The target is a bacterial DNA-binding protein, or possibly one domain of it: MFTASDIIHSHTRANLLEDGDLVDVSALAREAGFKMPVAVTRAVWADCVAWSQDDTKRKHVPQDEQGRLWDVLFMARNFAARGGDANRVPFALHRVPREGRGHQARIVTLHMHIGPGDDAEPVITIMQPTED

The starting binder is a 115-residue nanobody: QVQLQESGGGLVQAGGSLRLSCAASGSISSLNVMTWYRQAPGKQREWVATMWPHGNTIYASSVEGRFTLSRDNAKNTVYLQMNSLKPEDTAVYYCNLWTITSEYWGQGTQVTVSS

Structure prediction before any mutation:
């Protein structure tokens, strides 16, 4: 049996960050020129940011998570500067996929969403096009 | 460089109405968030209402149903229509604008609601 308080608690941004469904990337985002807090979804992290020693061995391409995250944030910022009047703005970048055998960077589309945080402040979430 | 100018404040009797304006001068990215805050004497600043880039709006529970945001994009102006005013609405009202890269504040406009 769920109460309204339980439902609200389980969907807050603070809870999503605590549970790892969102990953706070605001520190590097500030260096890329963002004024608002920024988080990426777990799915975006796994696809576009995460990189292990095993990935380097399989792909024969050394990368690291900070560089991959920077590319996400830099492209999000550049597309945001091009304008728009939607709360959800698509942008694209090239990254080396973690799956498959190819080592060449391939294009991926992500969405940048601007919406209220838990205190109604503007916050940014970077997500895959299929996520809500 | 962006500057925000609030207007429309004043003295009004309880139950009355006022319309506040926040006009932005300068070049502004269309991807922006406009927010009204208010601060009563001796109290912390309180969020009132927010206009999101697509035009959707959210309100603090204390004003929902009484206050309405609207936007005139050609004039870079957001309006706060305040109806059914109460003495508790007495405050300096501040306009705030967020872009991806910047945050701006106006100087504020006084609203006084007498009983």
């Amino acid at each position: 049996m769920f109460t309204a308080s339980d439902i609200i608690h389980s969907h807050t941004r603070a809870n999503l960050l605590e549970d790892g469904d969102l990953v706070d990337v605001s520190a590097l985002a500030r260096e890329a020129g963002f004024k608002m807090p920024v988080a990426v979804t777990r799915a975006v992290w796994a696809d576009c940011v995460a990189w292990s020693q095993d990935d380097t061995k399989r792909k024969h391409v050394p990368q690291d998570e900070q560089g991959r995250l920077w590319d996400v944030l830099f492209m999000a910022r550049n597309f945001a500067a091009r304008g728009g009047d939607a709360n959800r703005v698509p942008f694209a970048l090239h990254r080396v996929p973690r799956e498959g055998r190819g080592h060449q960077a391939r294009i991926v589309t992500l969405h940048m969403h601007i919406g209220p945080g838990d205190d109604a402040e503007p916050v940014i979430t970077i997500m895959q096009p299929t996520e809500d | 460089q962006v500057q925000l100018q609030e207007s429309g404040g004043g003295l009004v009797q309880a139950g009355g109405s006022l319309r506040l304006s926040c006009a932005a001068s300068g070049s502004i990215s269309s991807l922006n968030v406009m927010t009204w805050y208010r601060q009563a004497p001796g109290k912390q600043r309180e969020w009132v209402a927010t206009m999101w880039p697509h035009g959707n709006t959210i309100y603090a529970s204390s004003v929902e149903g009484r206050f309405t945001l609207s936007r005139d994009n050609a004039k870079n102006t957001v309006y706060l229509q305040m109806n059914s005013l109460k003495p508790e609405d007495t405050a300096v009202y501040y306009c705030n604008l967020w872009t991806i890269t910047s945050e701006y504040w106006g100087q504020g406009t006084q609203v006084t609601v007498s009983s």

The site includes a helix bearing target A80, loops around target K35 and N87, and strands bearing target I114 and P122. The nanobody meets it with all three CDR loops and framework residue W47. Numbering runs sequentially along each chain, without an antibody scheme.

All structures here are computed, and each change in binding is a prediction from the modelled interface, with nothing measured. Every mutant is built on and compared with the working design, the best one so far.

Problem: E103 in CDR3 grazes target K35. What does E103W do?

Solution: Predicted affinity falls, and the model finds no reliable binding pose. Losing a negative charge near the lysine may contribute.

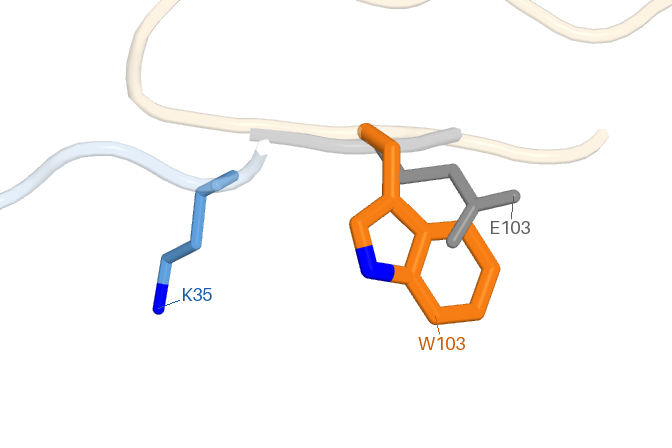
E103W beside target K35, with the old side chain gray, the new one orange and the target blue. Each close-up shows one of several predicted models, with close polar atoms joined by dashes; the text follows the consensus of the predictions, so the two can differ.

Problem: S30 in CDR1 brushes target G83, G84 and D85. How does S30D fare?

Solution: It scores about level with the working design. D30 rests against target G84, while binder N56 loses its hydrogen bond to target N87. We keep serine.

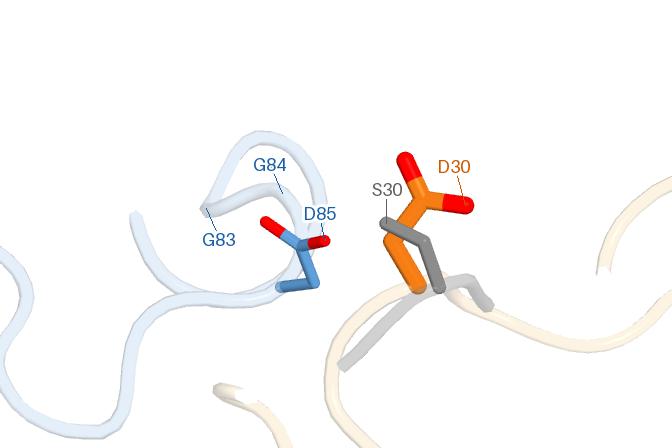
S30D with target G83, G84 and D85.

Problem: In CDR2, P53 lightly touches target D85, A86 and N87, and N56 hydrogen-bonds to that N87. What happens with P53I/N56S?

Solution: The pair is predicted to weaken binding sharply. No trustworthy pose emerges, and neither mutation can be blamed individually.

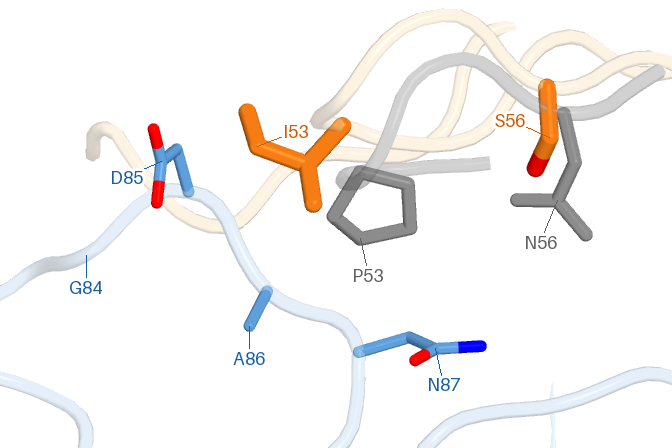
P53I/N56S with target G84, D85, A86 and N87.

Problem: S29 in CDR1 has no consistent contact with the target. What about S29F?

Solution: The calculation disfavors it. The pose is too uncertain for contacts to explain why.

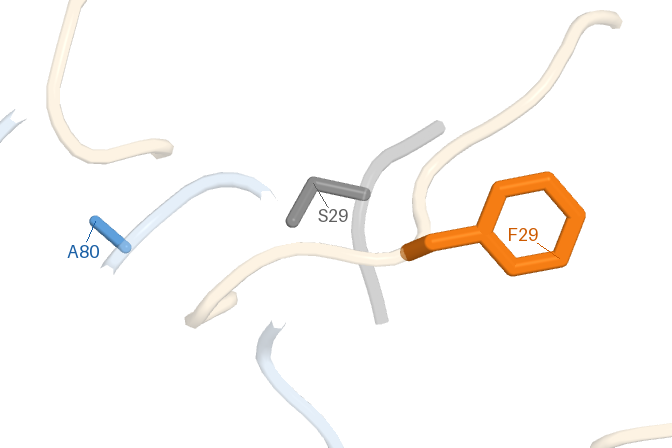
S29F near target A80.

Problem: T99 in CDR3 skims target K35 and M36. How does T99R compare?

Solution: It scores below the working design. Arginine makes the same faint contacts, but CDR2 shifts: H54 and N56 lose their hydrogen bonds to target N87, while P53 and H54 pack against it and I58 meets target A120. The cost may therefore be indirect.

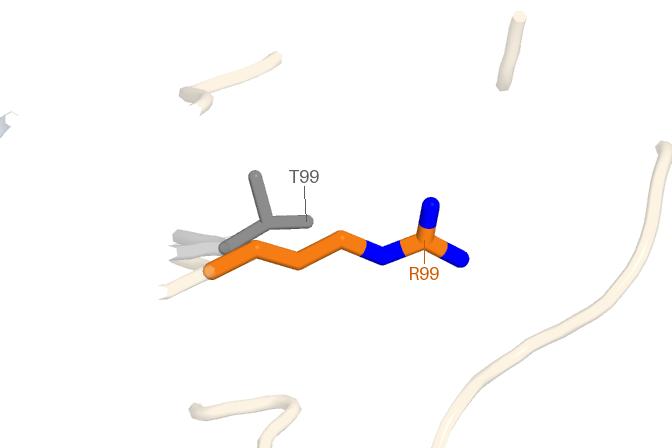
T99R, with no target residue close enough to draw.

Problem: I100 in CDR3 nestles against target F34, M36 and A80, and its backbone hydrogen-bonds to that of target K35. What does I100D do?

Solution: Predicted affinity falls steeply, and the pose becomes unreliable. Burying a carboxylate among nonpolar groups is costly, which is the likely reason.

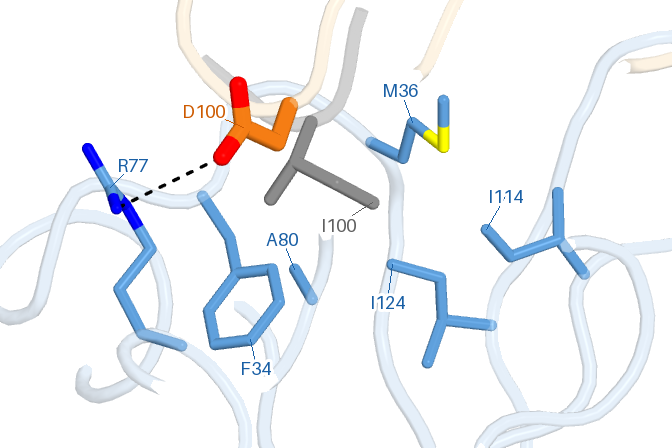
I100D among target F34, M36, R77, A80, I114 and I124.

Problem: Binder P53 makes only glancing contact with the target's D85–N87 loop. How does P53R fare?

Solution: It is computed to be strongly unfavorable, with no dependable pose. A long, charged side chain may fit poorly here, or this version of CDR2 may need proline's rigidity.

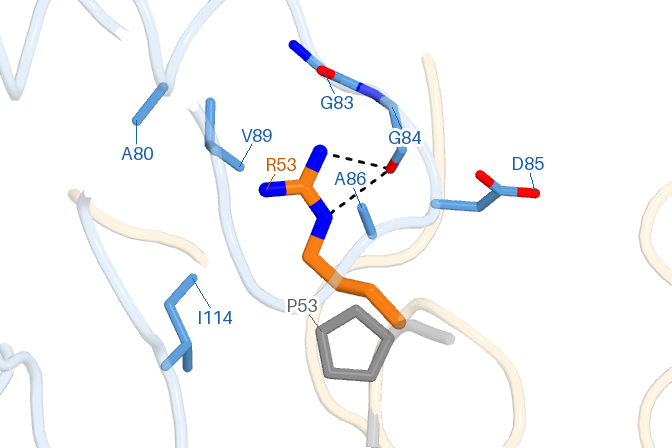
P53R with target A80, G83 to A86, V89 and I114.

Problem: S102 in CDR3 just reaches target K35. What follows from S102K?

Solution: It scores far below the working design. The model cannot place the binder with confidence, but repulsion between the lysines is plausible.

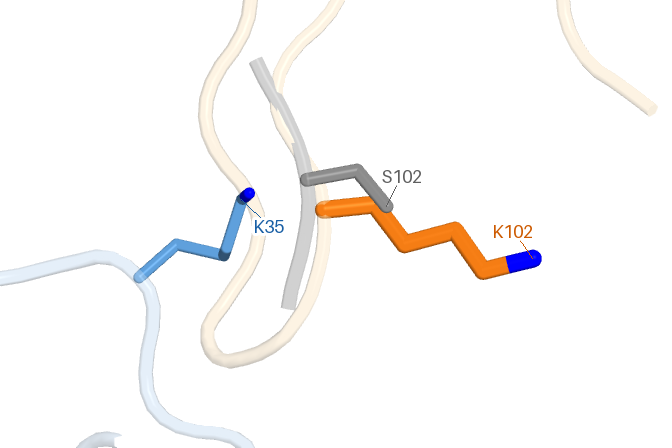
S102K beside target K35.

Problem: H54 in CDR2 makes backbone hydrogen bonds with target D85 and N87, while I100 lies against target F34, M36 and A80. What does H54D/I100V do?

Solution: Predicted affinity rises greatly, and this becomes the working design. D54 gives up the bond to target D85 but keeps the backbone bond to target N87, adding another hydrogen bond and packing there. V100 retains target F34, A80 and the K35 backbone bond, and trades M36 for I124. Elsewhere, binder T101 meets target R77, and binder N56 lets go of target N87.

Aspartate is a good partner for an asparagine's amide, and valine keeps position 100 nonpolar with less bulk. Either or both could account for the gain.

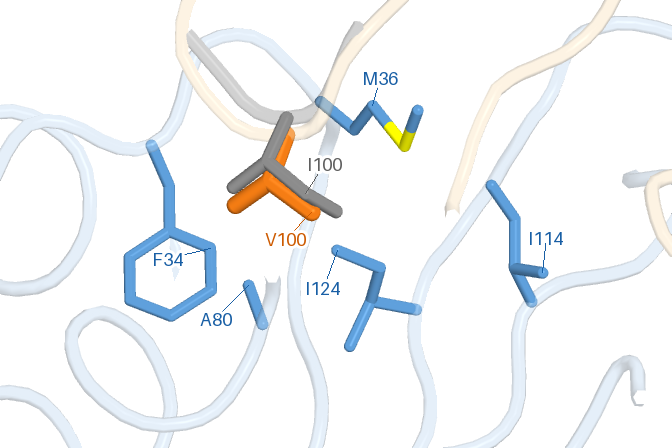
I100V with target F34, M36, A80, I114 and I124.

Problem: Binder N56 now has no lasting contact with the target. What about N56S alone?

Solution: It is predicted to strengthen binding, so we carry it forward. S56 only brushes target N87, which hardly explains the gain. Perhaps a smaller residue suits the loop now that D54 engages that asparagine.

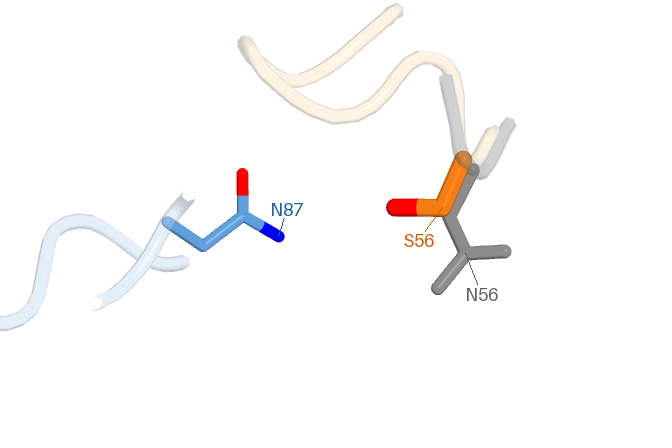
N56S near target N87.

Problem: T50 in CDR2 grazes target A120. How does T50K compare?

Solution: Predicted affinity is essentially unchanged, and threonine stays. K50 packs against target A120, but binder E103 loses the packing it has acquired against target K35. The effects may offset each other.

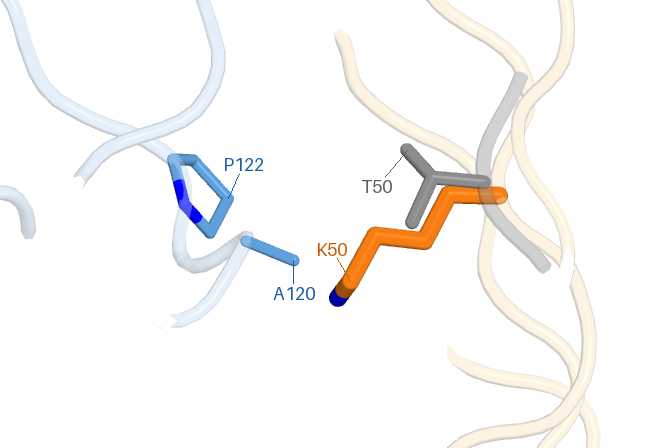
T50K with target A120 and P122.

Problem: Binder S29 now shares a backbone hydrogen bond with target G83, and D54 hydrogen-bonds to and packs against target N87. What happens with S29F/D54E?

Solution: The calculation strongly disfavors the pair. F29 lies against target A81 without the G83 bond, and binder E103 leaves target K35. E54 keeps the N87 contacts and adds a backbone bond to target D85, while binder L31 also reaches target N87. S29F is suspect because it scores poorly alone in the starting design, but the effect of D54E is not isolated.

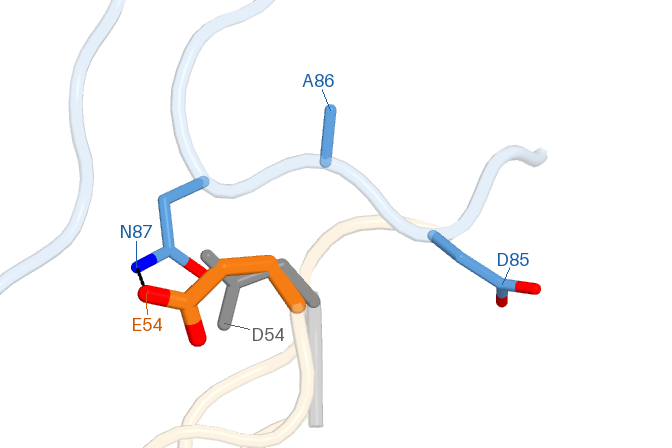
D54E with target D85, A86 and N87.

Problem: Binder T99 still touches target K35 and M36 only lightly. What does T99Y do?

Solution: Predicted affinity drops. Tyrosine adds faint contacts with target A80 and A81, while binder E103 loses its packing on target K35. As with arginine, the extra bulk seems to disturb other contacts without finding a firm hold.

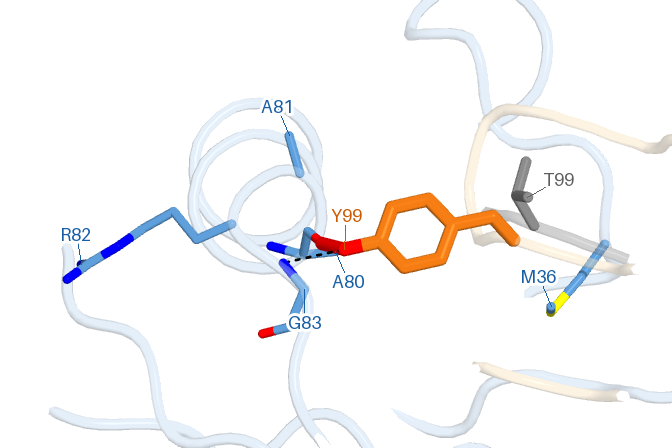
T99Y with target M36 and A80 to G83.

Problem: Binder P53 now rests against target D85. How does P53I fare?

Solution: It is favored by the calculation and joins the working design. I53 packs against target D85, A86, N87 and I114 and makes a backbone hydrogen bond to N87. Binder S30 also gains a hydrogen bond to the backbone of target G84. Isoleucine offers more nonpolar surface and, unlike proline, a backbone NH, and both may help.

The design now contains P53I/N56S, the pair that scores so poorly in the starting sequence. The difference is H54D/I100V, so the value of these mutations evidently depends on their background.

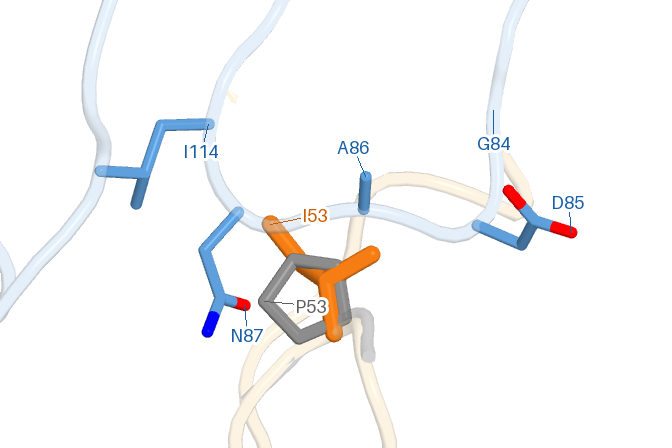
P53I with target G84 to N87 and I114.

Problem: With I53 in place, binder T99 grazes only target M36. What does T99Y do in this setting?

Solution: It is predicted to weaken binding substantially. Y99 finds no steady partner. Binder W98 gains target I114 and I124, and T101 gains target G33, but CDR1 suffers: S30 loses its bond to target G84, and L31 loses target A80 and G83. The ring probably helps CDR3 contacts at CDR1's expense.

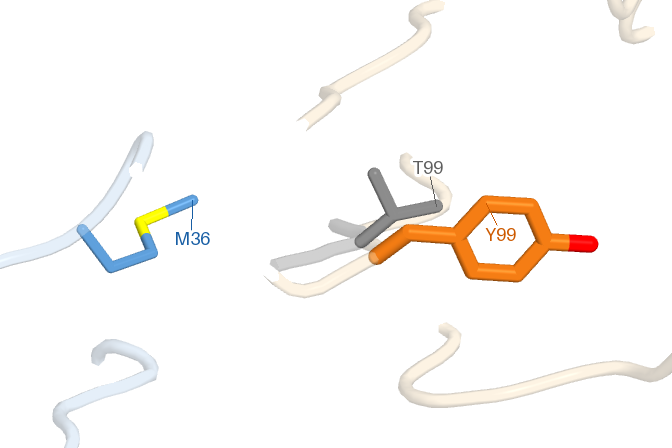
T99Y near target M36.

Problem: T101 in CDR3 leans on target R77. What about T101Y?

Solution: The two designs score about the same, so we keep threonine. Y101 packs against target R77 and A81 and hydrogen-bonds to their backbones. The contacts do not explain why this brings no predicted gain.

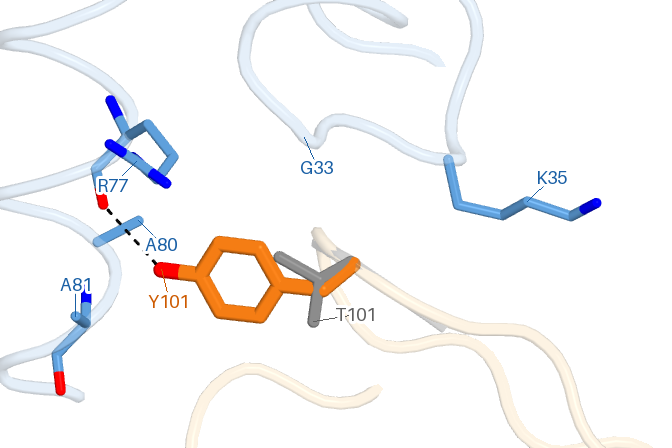
T101Y with target G33, K35, R77, A80 and A81.

Problem: Binder T99 remains in slight contact with target M36. How does T99R fare alongside I53?

Solution: It is computed to be highly unfavorable. R99 merely skims target K35 and M36. Binder V100 gains target I124 and T101 gains target G33, but S30 loses its bond to target G84, and L31 slips off target G84 and V89. A large residue here again appears to unsettle CDR1.

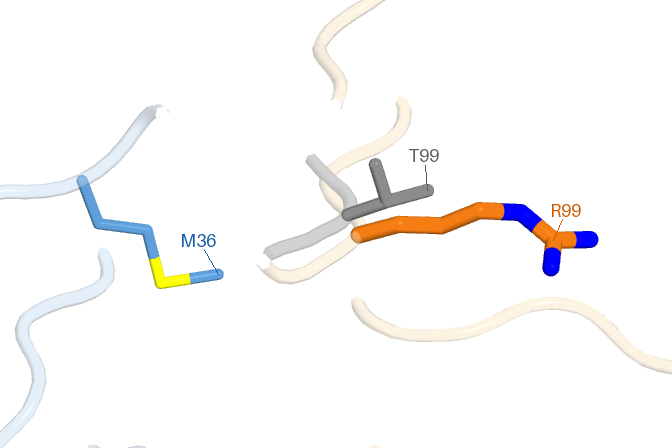
T99R near target M36.

The best design overall carries P53I/H54D/N56S/I100V. It scores far above the start, and its interface is predicted with confidence: QVQLQESGGGLVQAGGSLRLSCAASGSISSLNVMTWYRQAPGKQREWVATMWIDGSTIYASSVEGRFTLSRDNAKNTVYLQMNSLKPEDTAVYYCNLWTVTSEYWGQGTQVTVSS

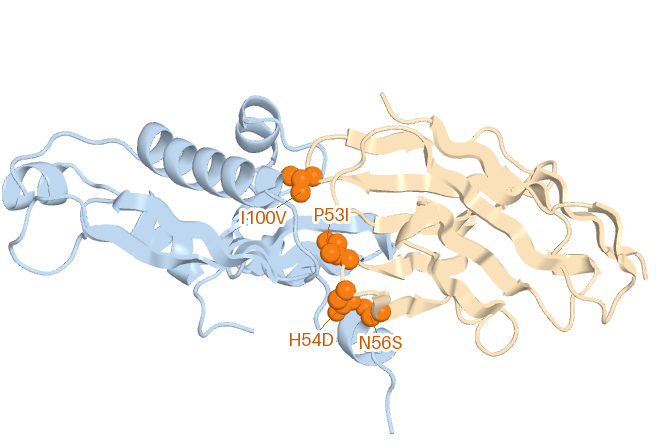
The whole final complex, with the target pale blue, the binder pale orange and the side chains that differ from the start as orange spheres.

For this target, the predictions favor a nonpolar core. Binder W52 covers target I114, G115, P116 and P122, and W98 lies against target K35, M36 and P122. L31 meets target A80, G83, G84 and V89, while V33 and W47 touch target P122 and A120, respectively. These binder residues are never varied, so their importance is inferred from contacts. Position 100 suits a branched nonpolar side chain beside target F34 and A80, with its backbone bonded to target K35.

At the target's G83–N87 loop, the favored arrangement is aspartate at binder position 54, hydrogen-bonding to target N87, with isoleucine at 53 and a small serine at 56. Those two flanking mutations are favored only with H54D/I100V present. Binder S30 adds a hydrogen bond to the backbone of target G84.

The calculations argue against aspartate at binder position 100, bulky residues at 29 and 99, and lysine at 102 or tryptophan at 103 beside target K35. Arginine at 53 is also disfavored, at least in the starting sequence. Extra contacts at 30, 50 and 101 bring no clear predicted benefit, so a new contact is best judged together with what happens across the rest of the interface.